# Designing a minibinder for dephospho-CoA kinase

The target is dephospho-CoA kinase from Flavobacteriaceae.

Target sequence: MRIIGLTGGIGSGKSTVSRMFKELGAPVYNSDERAKKLMVSSKTARQKISELLGEKAYSNKKLNRSYIAKKVFRDAELLKKLNEIVHPLVRKSFKSWASRQKFCYVIQEAAIIFENENQGFYDKIVLVTAPEEVRIDRILKRDGSSRERILERMGNQWPDSKKIPLSDFVINNENLDETRLKVREIHSLLLDNN

Starting binder: EEHFRLTEEEIKEIIGWAASFIRDQKAKGKSMQEIMELIEIAHFILFGEISLEELFNKLKEELRRIGDEETLRMVERYQEEYRRRLAAQ

Predicted starting complex, target first:
Amino acid sequence: MRIIGLTGGIGSGKSTVSRMFKELGAPVYNSDERAKKLMVSSKTARQKISELLGEKAYSNKKLNRSYIAKKVFRDAELLKKLNEIVHPLVRKSFKSWASRQKFCYVIQEAAIIFENENQGFYDKIVLVTAPEEVRIDRILKRDGSSRERILERMGNQWPDSKKIPLSDFVINNENLDETRLKVREIHSLLLDNN
Amino acid sequence: EEHFRLTEEEIKEIIGWAASFIRDQKAKGKSMQEIMELIEIAHFILFGEISLEELFNKLKEELRRIGDEETLRMVERYQEEYRRRLAAQ
Repeated sequence: MRIIGLTGGIGSGKSTVSRMFKELGAPVYNSDERAKKLMVSSKTARQKISELLGEKAYSNKKLNRSYIAKKVFRDAELLKKLNEIVHPLVRKSFKSWASRQKFCYVIQEAAIIFENENQGFYDKIVLVTAPEEVRIDRILKRDGSSRERILERMGNQWPDSKKIPLSDFVINNENLDETRLKVREIHSLLLDNN
Repeated sequence: EEHFRLTEEEIKEIIGWAASFIRDQKAKGKSMQEIMELIEIAHFILFGEISLEELFNKLKEELRRIGDEETLRMVERYQEEYRRRLAAQ
């Protein structure tokens, strides 16, 4: 089982590429709601949270979010300690989810990998790129911002040229048909290289 | 189910506590960056019903309602910086 990071800068079309991998049957992890579910379903989480915040943190087998909010918004140290309980659970949940997949690889979508120095977490990294003018056009159509403001925002990211040498695969997402062919090629390499 | 949705009344109450938290931490000399990072952590852990953008808007509304213009502007500046980080990814 290999863990594949899928990343790309603003305007690159990372979500389009993610969808193409899903269409080929590759498992893709989206972490949005899983942390909150873990606080309820994990016995370890319930024990630790109850020890930290009191038994009232749970009511009728449900997370008592109002009680928890009241406690942590009155004591920043409790909020920090709660985060220390939750963060490892989210990481463990991804690994457990990945281990249950009956596929030779899994994808985790990650908005930023290199900027957070997380590249060592993944066996392979797929970078989604697009030419600067294509990215600008996509953002202009989406946001209505000026070209000058878009260039300023893009300058706050690592450029694709800095990320490319650190990536195992690069998808230039400019033409959808070519992108789909590249996704199929990478998919085949990830299957065969097992 | 593992959790239930918060009611609109519960969300409003929690927003009030979060606004008080921001003001208390500010009074203790914490930087806006430190304070708002804690707010983002709380959002990640406690809210599924509203986005982080929505949370910032509700905090600004509450701070405006109680007349804390200084703290309101701090949240506005942080929200603008947050939007730039999203645009940069």

All structures and binding outcomes here come from computer prediction, not from measurement.

## Helices 1 and 2 and their surroundings

What does E40K do to the starting binder?

The mutant comes out ahead in the prediction and becomes the current lead. In binder helix 2, E40 has no stable partner, whereas K40 just reaches the target's E117. A positive charge probably suits this acidic neighbor better than a negative one.

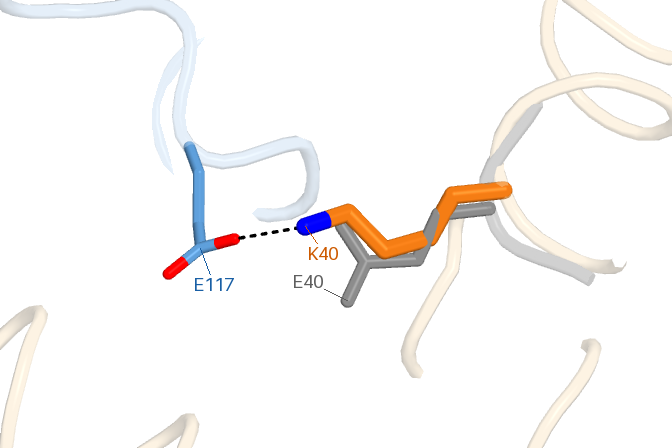
E40K beside target E117, with the old binder laid onto the new pose, the old side chain gray, the new one orange and target residues blue. Only one of the repeated predictions is pictured each time, with dashes for its possible hydrogen bonds; the discussion ignores those that don't recur across predictions.

What about L6Y, in helix 1?

Predicted affinity is higher, so Y6 is carried forward. Leucine and tyrosine both rest against target R65, which leaves the gain without a clear explanation. Other contacts trade places: binder F44 gains target A35, for example, while binder E49 loses its salt bridge to target K36.

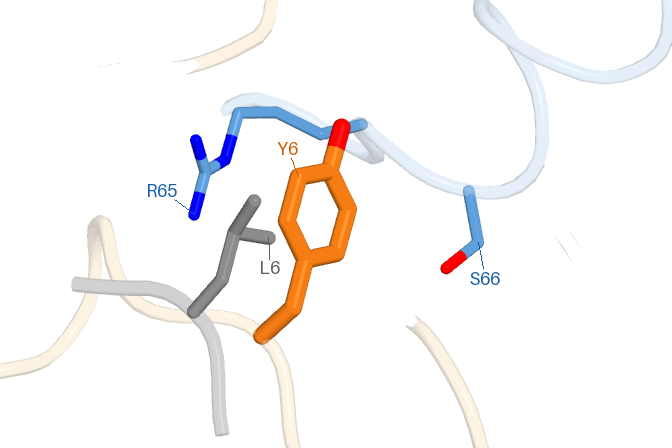
L6Y with target R65 and S66.

How does W17Y/F47M/L86V fare?

It is a better predicted binder and takes over as the current lead. Y17 keeps the tryptophan's contacts with target A69, K70 and F73. In the loop after helix 2, M47 only grazes target R65, where F47 made a backbone hydrogen bond to target K36. In helix 4, V86 keeps target W158 but exchanges Q119 and L166 for F114 and E117. No single mutation can be credited.

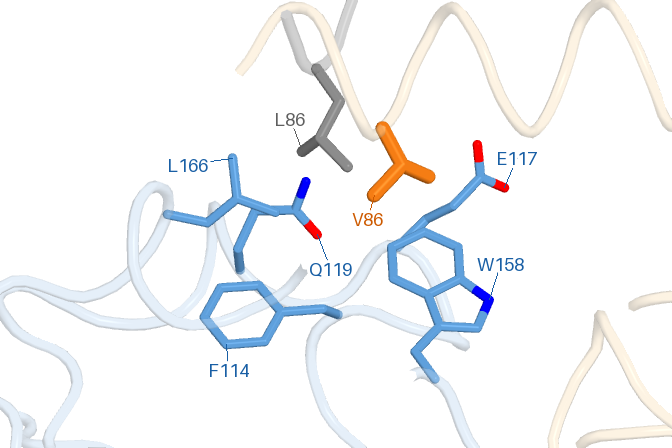
L86V with target F114, E117, Q119, W158 and L166.

What happens with K40Y?

This mutant falls far behind in the prediction. In the current lead, K40 forms a salt bridge with target E117. Tyrosine finds no lasting contact, and the binder shifts. With lysine outdoing both glutamate and tyrosine, positive charge seems to be what matters here.

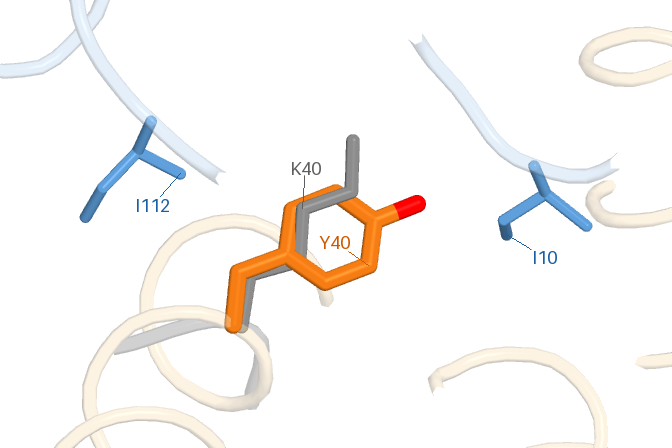
K40Y with target I10 and I112, the old binder laid onto the new pose.

## The stretch from helix 2 into helix 3

How does L52N compare with the current lead?

Its predicted affinity is much lower. L52, in helix 3, lies against target N116 and E117 and makes a backbone hydrogen bond to N116. Asparagine still hydrogen-bonds to N116, but the packing disappears, the binder moves, and its K40 loses the salt bridge. Leucine's nonpolar bulk probably helps seat this region.

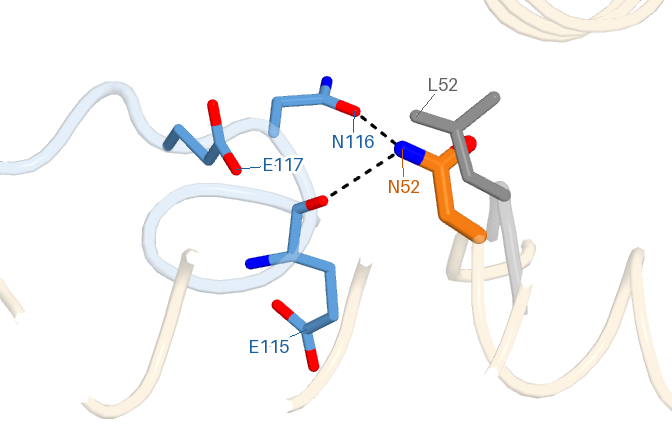
L52N with target E115, N116 and E117.

And S51K, next door?

It is a far poorer predicted binder. The small loop residue S51 nestles against target I112 and E115, while lysine merely brushes target I10. The binder repositions, breaking the hydrogen bond from its L52 backbone. A long, charged side chain may not fit this spot.

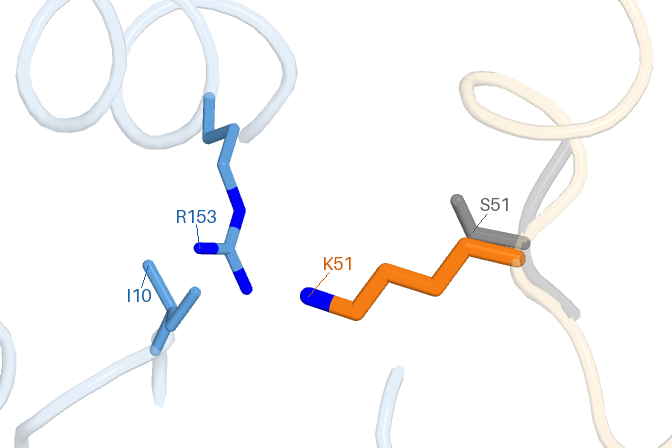
S51K with target I10 and R153, the old binder laid onto the new pose.

Where does I45A/M47I/E49N land?

It lands far behind in the prediction. I45, in helix 2, touches target M39, L82, N83 and V86, and alanine retains only L82. I47 loses methionine's light contact with target R65. N49 escapes the like charge of target E33 but gives up a salt bridge to R65. Lost packing and lost charge pairing could both contribute.

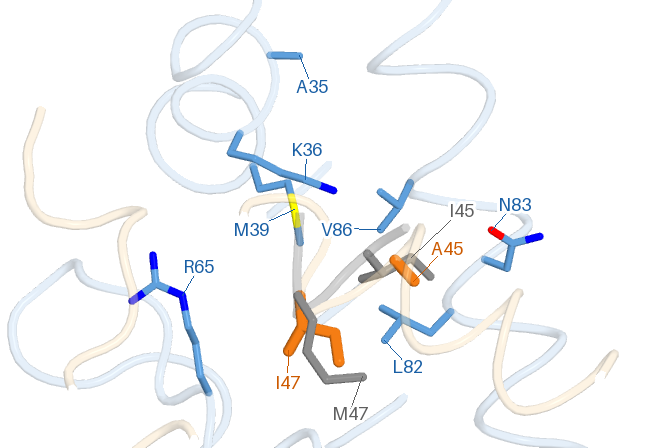
I45A and M47I with target A35, K36, M39, R65, L82, N83 and V86.

What does M47Q do alone?

Predicted affinity drops sharply. Glutamine actually touches more than methionine does, lying against target K36 and M39 and hydrogen-bonding to the K36 backbone. However, the binder shifts and loses contacts elsewhere, including its K40 salt bridge and F4's contact with target R153. The local gain may come at the expense of the overall fit.

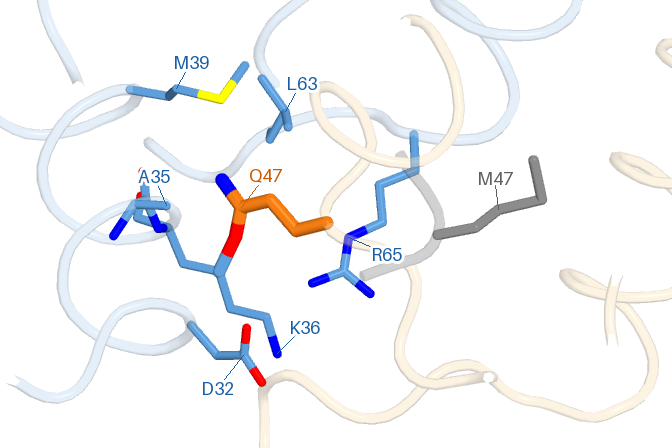
M47Q with target D32, A35, K36, M39, L63 and R65, the old binder laid onto the new pose.

## The binder's N-terminus and the surface around target W158

What is the effect of E1T?

Predicted affinity is about the same, and the current lead stays. E1 only skims target S145, and threonine has no regular partner, so this end of the binder appears to contribute little.

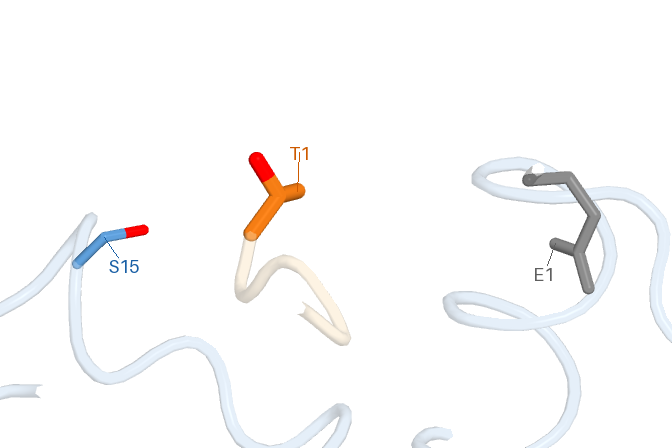
E1T with target S15, the old binder laid onto the new pose.

How does E1M/A42G/E53R turn out?

The mutant is a much poorer predicted binder. M1 makes no persistent contact. A42, in helix 2, sits against target F73 and L79, which glycine hardly reaches; glycine also tends to destabilize helices. In helix 3, E53 lies against target W158 and hydrogen-bonds to it, whereas arginine turns to target N156 and the G155 backbone. Positions 42 and 53 are the likelier causes, though neither is isolated.

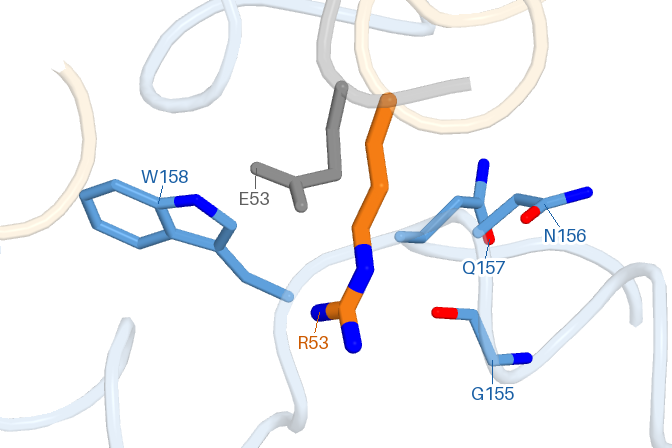
E53R with target G155, N156, Q157 and W158.

What follows from V86D?

It comes out behind in the prediction. Aspartate keeps target W158 and adds a hydrogen bond to target Q119, but gives up valine's contacts with F114 and E117. Binder E53 and Y82 also lose interactions with W158. This aromatic and acidic patch probably prefers a nonpolar side chain, such as the earlier leucine or valine, to another negative charge.

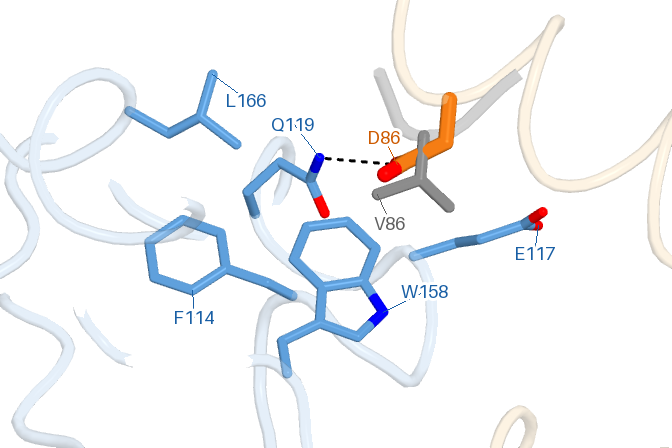
V86D with target F114, E117, Q119, W158 and L166.

## Around target F73 and residues 115 to 119

What does A42W do?

Predicted affinity is far lower, and the binder cannot be placed with confidence. Alanine fits against target F73 and L79, where tryptophan is probably too large. The mutant's own contacts are too uncertain to interpret.

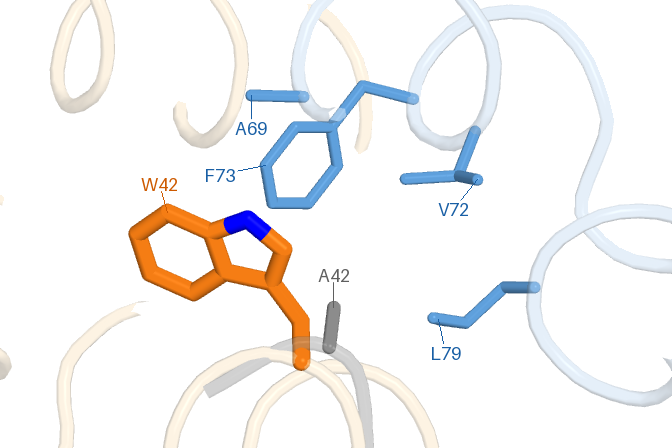
A42W with target A69, V72, F73 and L79.

What about A18K/E49K/Y82H?

It trails far behind in the prediction, with no reliable binding position. In the current lead, binder A18 touches target F73, and binder E49 pairs with target R65. Binder Y82, in helix 4, lies against target E115, E117 and W158 and hydrogen-bonds to the E115 backbone. Crowding at 18, repulsion at 49 and a smaller ring at 82 are all possible causes.

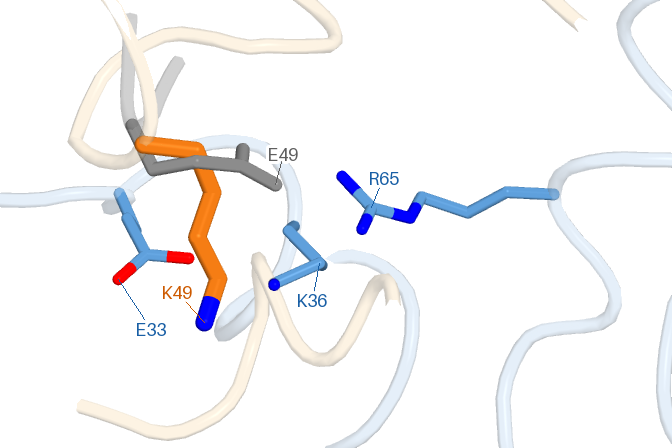
E49K with target E33, K36 and R65, the mutant laid onto the earlier design's pose.

How does H43T compare?

It is a much poorer predicted binder. H43, in helix 2, has only a glancing contact with target N116, and threonine has no consistent one. The binder shifts, and its E10 and I14 stop packing against target R65. The slight contact lost at position 43 does not explain so large a drop.

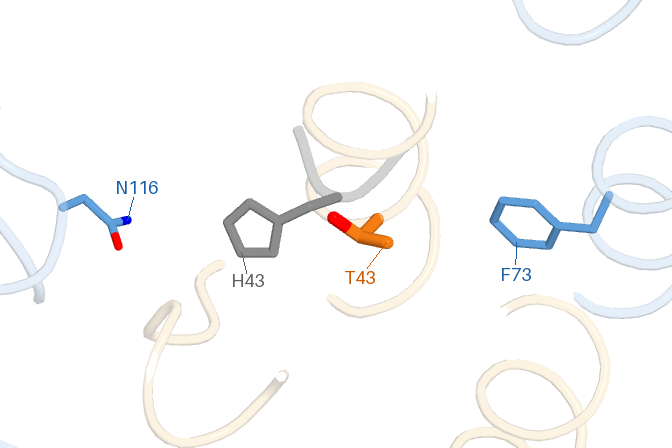
H43T with target F73 and N116.

What comes of Q89N?

It is roughly level in the prediction, so the current lead stands. At the binder's C-terminus, Q89 rests on target Q119, while the shorter asparagine lightly touches Q119 and L166. This edge contact seems to matter little.

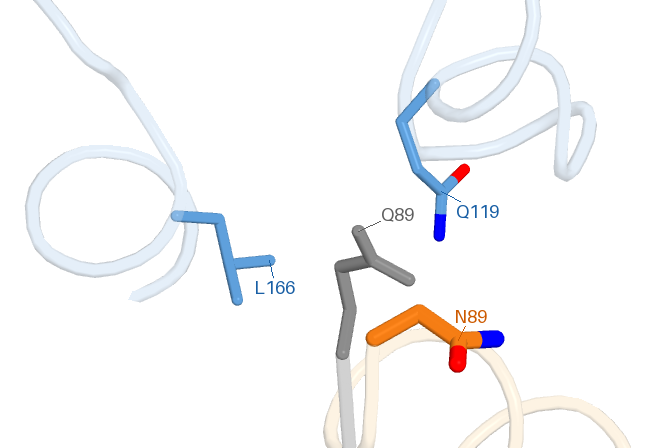
Q89N with target Q119 and L166.

## What this target wants from a binder

The best design carries E40K/L6Y/W17Y/F47M/L86V. It is a far better predicted binder than the start, with a confidently modelled interface.

Final binder: EEHFRYTEEEIKEIIGYAASFIRDQKAKGKSMQEIMELIKIAHFILMGEISLEELFNKLKEELRRIGDEETLRMVERYQEEYRRRVAAQ

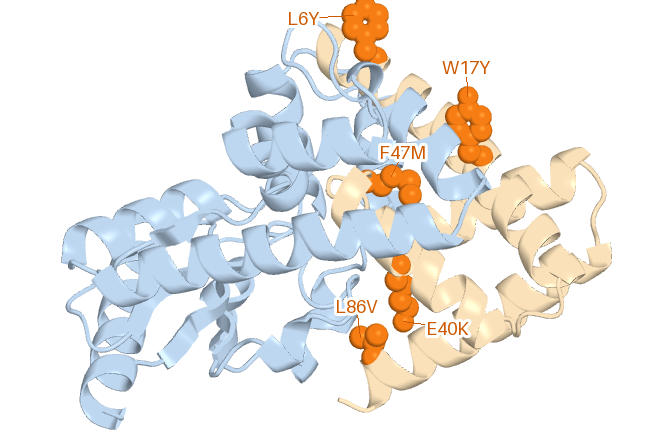
The final complex, with the target pale blue, the binder pale orange and side chains that differ from the start as orange spheres.

The predictions favor nonpolar packing from binder helices 1 and 2. Aromatic Y17 and F21, along with small A18 and A42, surround target F73. Binder L38, I41, F44, I45 and L46 extend this surface across target residues including A35, M39, A69, L79 and L82.

Around target residues 112 to 117 and W158, they favor a positive charge at binder position 40, a small residue at 51, and nonpolar side chains at 52 and 86. Binder E53 and Y82 add hydrogen bonds there, and binder E10 and E49 pair with target R65, although none of these is tested alone. Binder Y6 and H43 are worth keeping even though their contacts do not show why, and the two termini tolerate the single mutations tried.

The predictions disfavor bulk at binder position 42, lysine at 51, tyrosine or glutamate at 40, and aspartate at 86. They also warn against pursuing hydrogen bonds for their own sake: Q47, N52 and D86 each make one, and each lowers predicted affinity.